# Fitting two helices to an ester cyclase

A face built from β-strands poses an awkward chemical problem for a binder. Its backbone hydrogen bonds are mostly spoken for, so a partner must work largely with side chains, covering nonpolar patches without stranding the polar groups among them. The target here was an ester cyclase from a Verrucomicrobiota bacterium, and the partner a 94-residue minibinder.

Target sequence: MDPLEVVRRFFQEVWNGRRLELLDELVDPNCVTHQLRSVRGSVESLPRGPAALREHIAGWLKAFPDISVTTDLQTALGPNVVSWVTMRGTHRGVWQGVLPTNRETTIRTVAQHRVENGRIVEDWVMVETLGLFQQLRLVPPTPELLAAGR

Starting binder sequence: GVSVRRISPDEIEFRYYDESGKLVIEIKLRFEGDEVEFRFKLFQTGESISFKGKISSPEVLVKIALPAFRFVHQHPEAFDLFMAVLRVIVERHQ

Backbone model:
């Protein structure tokens, strides 16, 4: 399966279609993710195969049950797929210790997924987490950041 | 802080200043039809990088995005700068 189709299915079938069982097909057991967040100094690189990724996505779905992903631009060069995505949802569940605010959110994400043998083996994700916290009214416009739930 | 300045209809300047107000990074995008020129300058080391390519080509988007992810991984303070640059590239690609 070509890299572009793998990543298309990841966003459209898993995220939008709620078909988390497909992660075993689309994601390598030894997948590594590099999470780059707009919250100051927040960078995390960790192993995240299908089971861990399923839990990660399930957490988002619990907090934002109506979340939808729009792929604004998606292109591939060899094994690498770069995606610009807009995630929209309403904050209806606990998320990272934050009680539901019922606010509508828009989250922009730029991702690079490396695909080998029809499976995602590595990704790099830049998520606008500061913008999300500001939309949830958890962080003032000033640059002084506090943990969620101030 | 990040500033974004449209120098002309075809040229955009992105600058990152540290907390003391010192200019640290400057990126310029210049568009000519389907072509984009990317220029990066890191003031503390004197490092500069530039290249040209077609905005419609996956090569240009990947050439900017891949190093950006790795740079931000090493320098998280540059997150907003590179997000702004990539947003402009994506908007012009469409």
């Amino acid at each position: 399966m070509d890299p572009l189709e793998v990543v298309r299915r990841f966003f459209q079938e898993v995220w939008n279609g709620r078909r988390l069982e497909l992660l075993d097909e689309l994601v390598d057991p030894n997948c590594v993710t590099h999470q780059l967040r707009s919250v100051r100094g927040s960078v995390e690189s960790l192993p995240r195969g299908p089971a861990a990724l399923r839990e990660h996505i399930a957490g988002w779905l619990k907090a934002f049950p109506d979340i939808s992903v729009t792929t604004d631009l998606q292109t591939a060069l060899g094994p690498n797929v770069v995606s610009w995505v807009t995630m929209r949802g309403t904050h209806r569940g606990v998320w990272q210790g934050v009680l539901p605010t019922n606010r509508e959110t828009t989250i922009r994400t730029v991702a690079q997924h490396r695909v080998e043998n029809g499976r995602i083996v590595e990704d790099w994700v830049m998520v606008e987490t500061l913008g999300l916290f500001q939309q949830l009214r958890l962080v003032p416009p000033t640059p002084e950041l506090l943990a969620a739930g101030r | 802080g990040v500033s974004v300045r449209r120098i002309s209809p075809d040229e955009i300047e992105f600058r990152y200043y540290d907390e003391s107000g010192k200019l640290v990074i400057e990126i310029k995008l210049r568009f000519e039809g389907d072509e984009v020129e990317f220029r990066f300058k890191l003031f503390q080391t004197g490092e500069s990088i530039s290249f040209k390519g077609k905005i419609s080509s996956p090569e240009v988007l990947v050439k900017i995005a891949l190093p950006a992810f790795r740079f931000v991984h090493q320098h998280p303070e540059a997150f907003d700068l590179f997000m702004a640059v990539l947003r402009v590239i994506v908007e012009r690609h469409q």

All structures and binding outcomes here came from computer prediction, and none from experiment.

In the starting model, the binder's first helix ran from target Leu73 and Leu77 across to Trp124 and Leu36. The second returned over target Met126 and Glu128 toward Trp84. A script chose the swaps, making each variant from the template, the best design up to that point.

## An outlying loop and the middle of the interface

Benchmarked against the template, the variant with methionine in place of Glu19 ranked about equally for predicted binding. Neither side chain made steady contact with the target from this binder loop, which probably explains the indifference. Glu19 stayed.

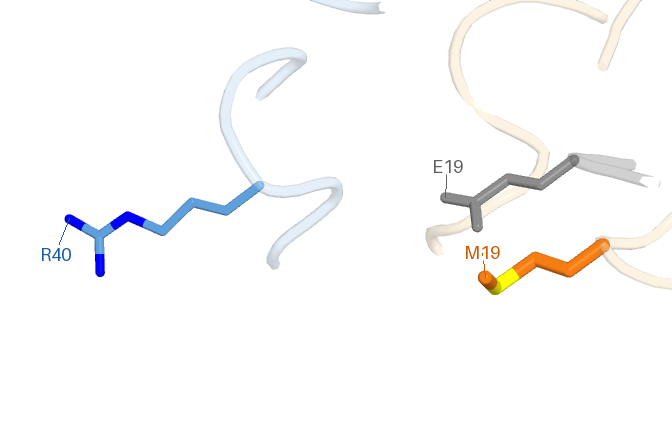
Methionine in place of Glu19 near target Arg40, with the old side chain gray, the new one orange and the target blue. In every panel, a dashed line is a polar contact in that particular model; the description keeps to bonds found in a majority of the models.

The variant with arginine in place of Leu86, modelled with the target, was seemingly a far weaker binder and was dropped. Leucine had rested on target Trp84 from the second helix, whereas the variant had no reliable docking position. Burying a charge there, not far from target Arg108, was plausibly too costly.

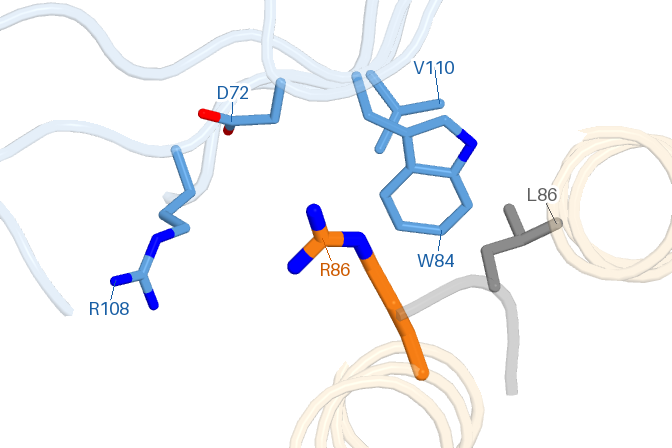
Arginine in place of Leu86, with target Asp72, Trp84, Arg108 and Val110.

Isoleucine in place of Phe69, valine in place of Pro76 and methionine in place of Gln94 together sharply reduced predicted binding. Phe69 had covered target Val110, Ala111, Gln112, Trp124 and Met126. Pro76 had met target Gly41 and Val43, and Gln94 had hydrogen-bonded to the backbone of target Asp72. The new complex could not be modelled with confidence, nor any single swap blamed, and all were discarded.

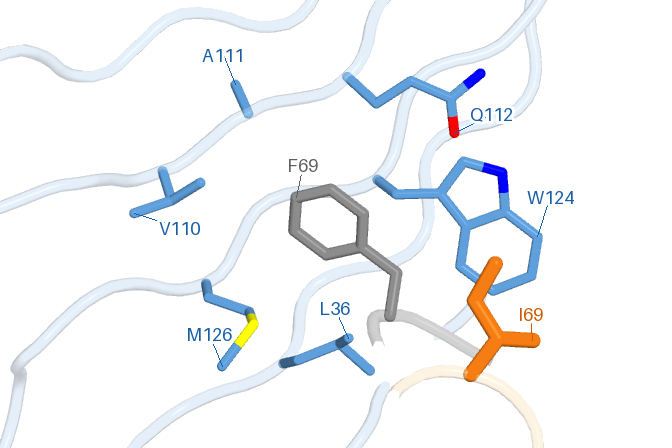
Isoleucine in place of Phe69, laid onto the earlier design's pose, with target Val110, Gln112, Trp124 and Met126.

## The first helix around target Gln112

With asparagine in place of Leu66, the variant ranked level with the template for predicted binding. Leucine's packing against target Gln112 gave way to a hydrogen bond, while binder His73 lost contact with target Trp124. Glutamine offers both a hydrocarbon stem and an amide, so it could apparently accept either neighbour. The template kept leucine.

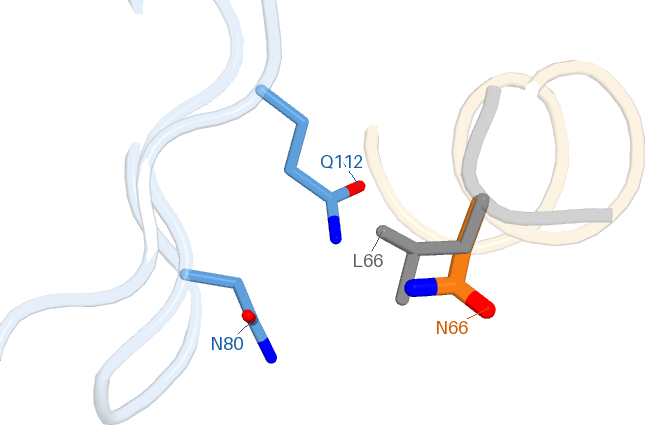
Asparagine in place of Leu66, with target Asn80 and Gln112.

Modelled in complex, the variant with tyrosine in place of Phe69 looked a far weaker binder and was rejected. The only addition was a hydroxyl, yet no dependable binding arrangement emerged. The largely nonpolar site by target Val110, Trp124 and Met126 may have lacked the room or a hydrogen-bonding partner for it.

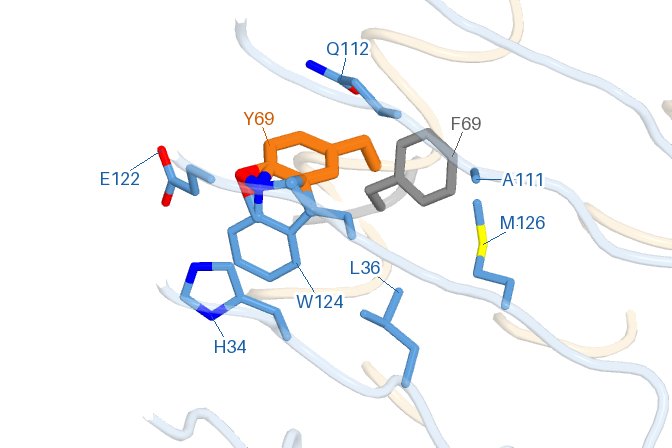
Tyrosine in place of Phe69, with target His34, Leu36, Ala111, Gln112, Glu122, Trp124 and Met126.

## The tail and the margins of the helices

Lysine in place of Gln94 did not appreciably alter predicted binding and was not kept. The hydrogen bond to the backbone of target Asp72 dwindled to a glancing touch, and binder His73 again left target Trp124. A bond at the chain's end, where water competes readily, was probably worth little.

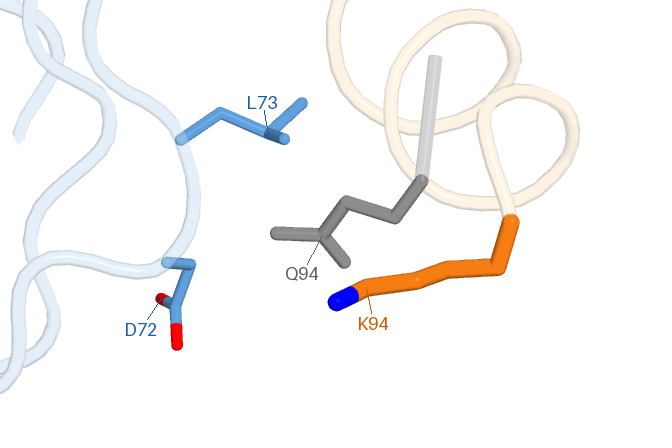
Lysine in place of Gln94, with target Asp72 and Leu73.

Against the template, tyrosine in place of Asp80 ranked far lower for predicted binding, so aspartate remained. It had only grazed target Ser38 from the second helix, and the variant could not be placed with confidence. So faint a contact does not explain the loss, though the small acid may have suited this margin better than a bulky, uncharged group.

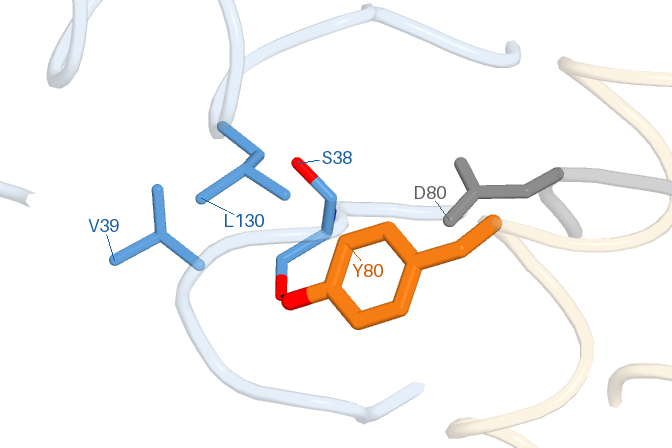
Tyrosine in place of Asp80, with target Ser38, Val39 and Leu130.

The variant with methionine in place of Phe82 was seemingly a stronger binder in the model, and it became the template. Both side chains merely brushed target Met126. Elsewhere, binder Val90 reached target Asp72, while binder Pro76 and Leu86 lost their packing on target Gly41 and Trp84, respectively. These shifts offer no clear explanation, but flexible methionine may have let the second helix settle differently.

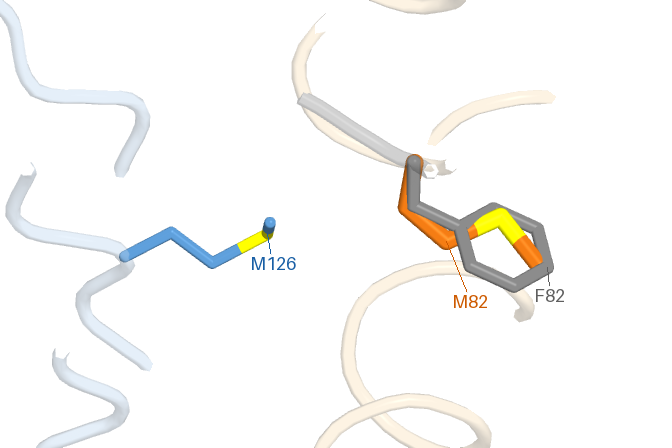
Methionine in place of Phe82, with target Met126.

Threonine in place of Val60 boosted predicted binding and was carried forward. Neither residue had a lasting target contact from this spot on the first helix. However, binder Arg70 gained a hydrogen bond to target Gln112, and binder His73 both packed against and hydrogen-bonded to target His34. The benefit of this similarly sized, more polar side chain was presumably indirect.

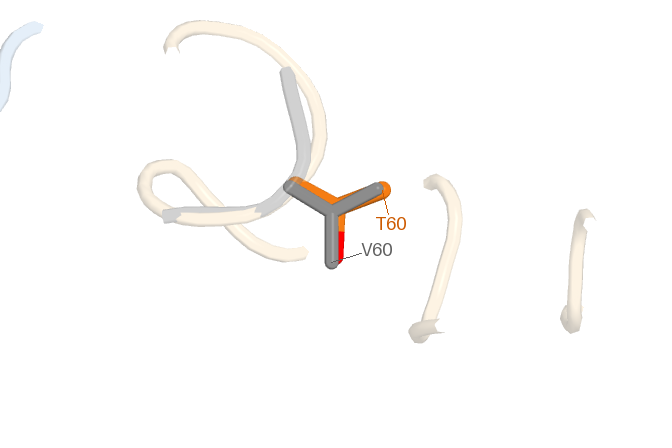
Threonine in place of Val60, with no target residue close enough to draw.

## Contacts around target Trp124 and Trp84

The variant with glutamine in place of Arg70, phenylalanine in place of Arg87 and lysine in place of Ile89 ranked far below the template for predicted binding and was set aside. Gln70 only skimmed target Gln112 and Trp124, where arginine had hydrogen-bonded and packed. Phe87 lay against target Trp84 and Arg108, removing a like-charge pairing with the latter but also the salt bridge to target Glu128. Lys89 gave up isoleucine's contact with target Trp84. Any of these losses could have contributed.

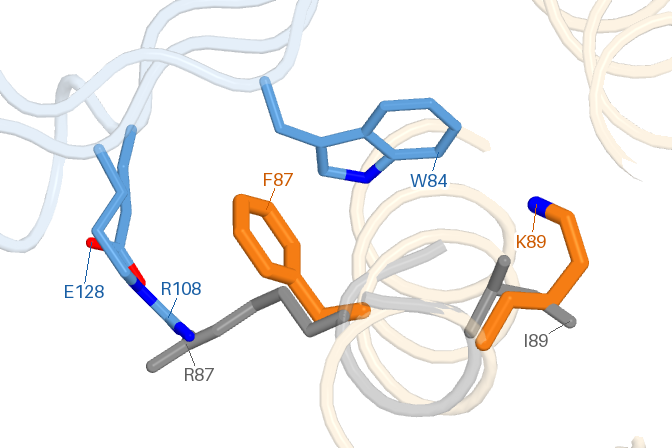
Phenylalanine in place of Arg87 and lysine in place of Ile89, with target Trp84, Arg108 and Glu128.

With phenylalanine in place of Ala65, histidine in place of Arg70 and threonine in place of Ile89, the modelled variant seemed no different as a binder. Phe65 added target Val110 to alanine's contact with target Val82. His70 still rested on target Trp124 but lost the bond to Gln112, and Thr89 withdrew from target Trp84. Gains and losses may have cancelled, and the template stood.

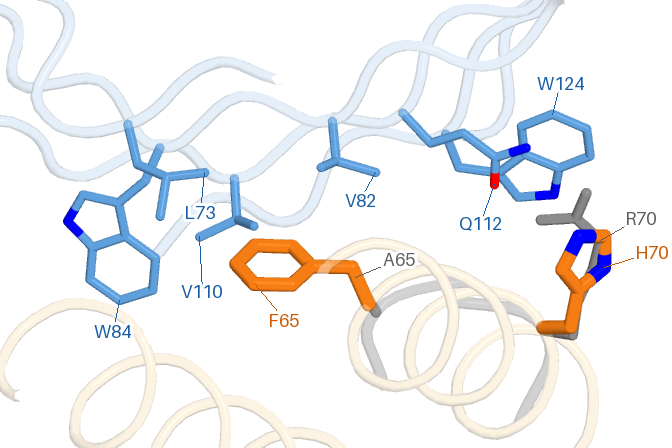
Phenylalanine in place of Ala65 and histidine in place of Arg70, with target Val82, Val110, Gln112 and Trp124.

## The second helix around target Glu128

Glutamate in place of Phe79 greatly reduced predicted binding and was not adopted. The ring had spanned target Leu36, Arg37, Ser38, Met126, Val127 and Glu128. Glutamate retained Met126 and Val127 and hydrogen-bonded to Thr129 and the Val127 backbone, while binder Arg70 lost its hold on target Gln112 and Trp124. In this template, the new bonds apparently could not repay the lost packing.

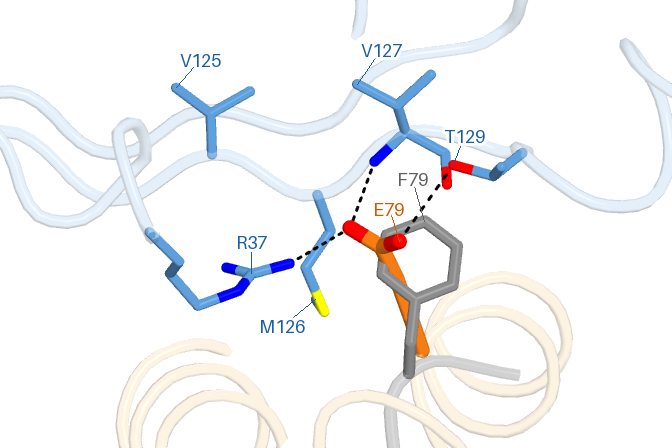
Glutamate in place of Phe79, with the old binder laid onto the new pose beside target Arg37, Met126, Val127 and Thr129.

Benchmarked against the template, glutamine in place of Glu59, isoleucine in place of Asp80 and glycine in place of Arg87 ranked far lower for predicted binding. All were dropped. Glu59 had touched target Leu77, Asp80 had grazed target Ser38, and Arg87 had paired with target Glu128. The variant gave no trustworthy complex. Glycine tends to loosen helices, but replacing Asp80 had already proved costly alone, so the cause remained open.

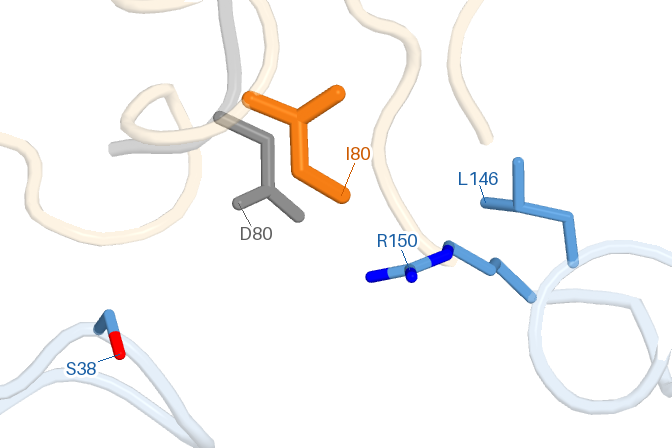
Isoleucine in place of Asp80, with target Ser38, Leu146 and Arg150.

## The central patch and its charged borders

The variant with leucine in place of Phe69, lysine in place of Val90 and asparagine in place of His93 appeared a stronger binder when modelled, and became the template. Leu69 kept target Gln112, Trp124 and Met126 but released Val82, Val110 and Ala111. Lys90 left target Leu73, stayed on Trp84 and formed a salt bridge with Asp72, despite the nearby positive Arg108. Asn93, like histidine, rested on target Leu73. Binder Leu61 and Val72 gained packing, while binder His73 lost its bond to target His34. The salt bridge plausibly helped, but no swap was tested alone.

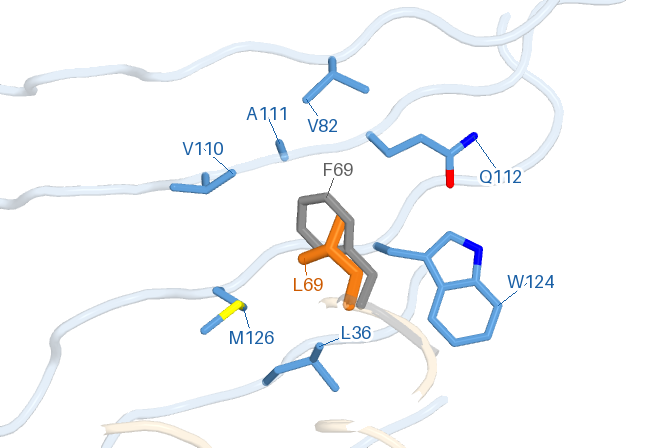
Leucine in place of Phe69, with target Val82, Val110, Ala111, Gln112, Trp124 and Met126.

Methionine in place of Leu66, glutamate in place of Phe79 and glutamine in place of Arg87 left predicted binding essentially unchanged and were not retained. Met66 preserved leucine's contacts with target Asn80 and Gln112. Glu79 traded the ring's broad coverage for contact with target Met126 and hydrogen bonds to Thr129. Gln87 gave up the salt bridge to target Glu128 and lay against Arg108. Glutamate at 79 was thus tolerated here, though whether the companion swaps or the newer template allowed this was unresolved.

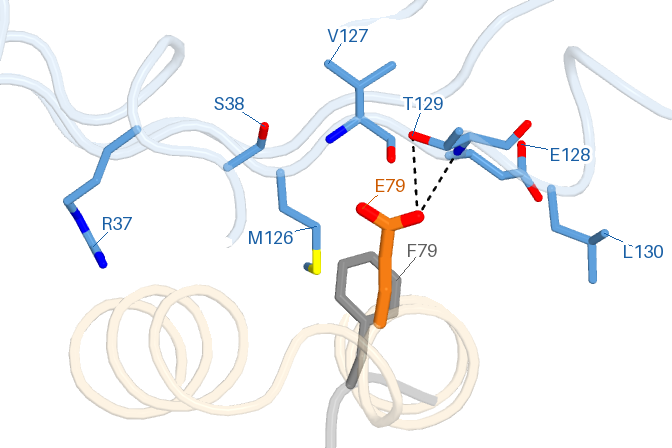
Glutamate in place of Phe79, with target Arg37, Ser38, Met126, Glu128 and Thr129.

## What the target asked of a binder

The best design carried Thr60, Leu69, Met82, Lys90 and Asn93. It ranked far above the start for predicted binding, with a confidently modelled interface.

Final binder sequence: GVSVRRISPDEIEFRYYDESGKLVIEIKLRFEGDEVEFRFKLFQTGESISFKGKISSPETLVKIALPALRFVHQHPEAFDLMMAVLRVIKERNQ

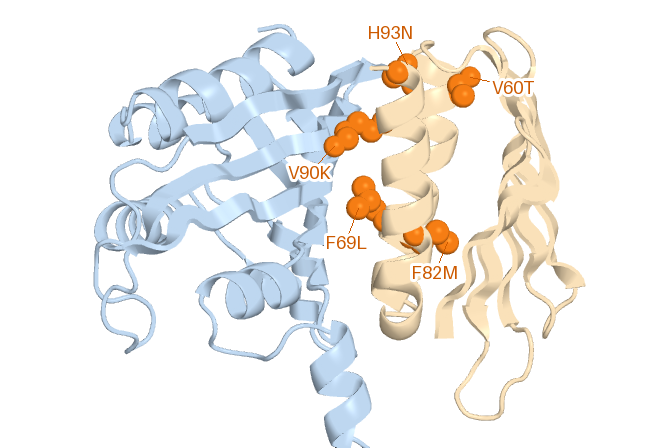
The final complex, with the target pale blue, the binder pale orange and side chains that differ from the start as orange spheres.

The predictions favored a nonpolar core. Binder position 69 took leucine or phenylalanine against target Trp124 and Met126, and binder Leu86 sat by target Trp84 and Val110. Phenylalanine was the safer choice at binder position 79, bridging target Leu36 and Met126. Binder Leu61, Val62, Val72, His73 and Met83 extended the interface but were never varied.

Around that core, the favored design paired binder Arg70 with target Gln112, binder Arg87 with target Glu128, and binder Lys90 with target Asp72, although none of these pairs was shown to be essential. Binder positions 66 and 94 tolerated change, while threonine at 60 and methionine at 82 helped with little or no direct contact. The predictions argued against tyrosine at 69, arginine at 86, bulky uncharged replacements for Asp80, and glutamate introduced alone at 79.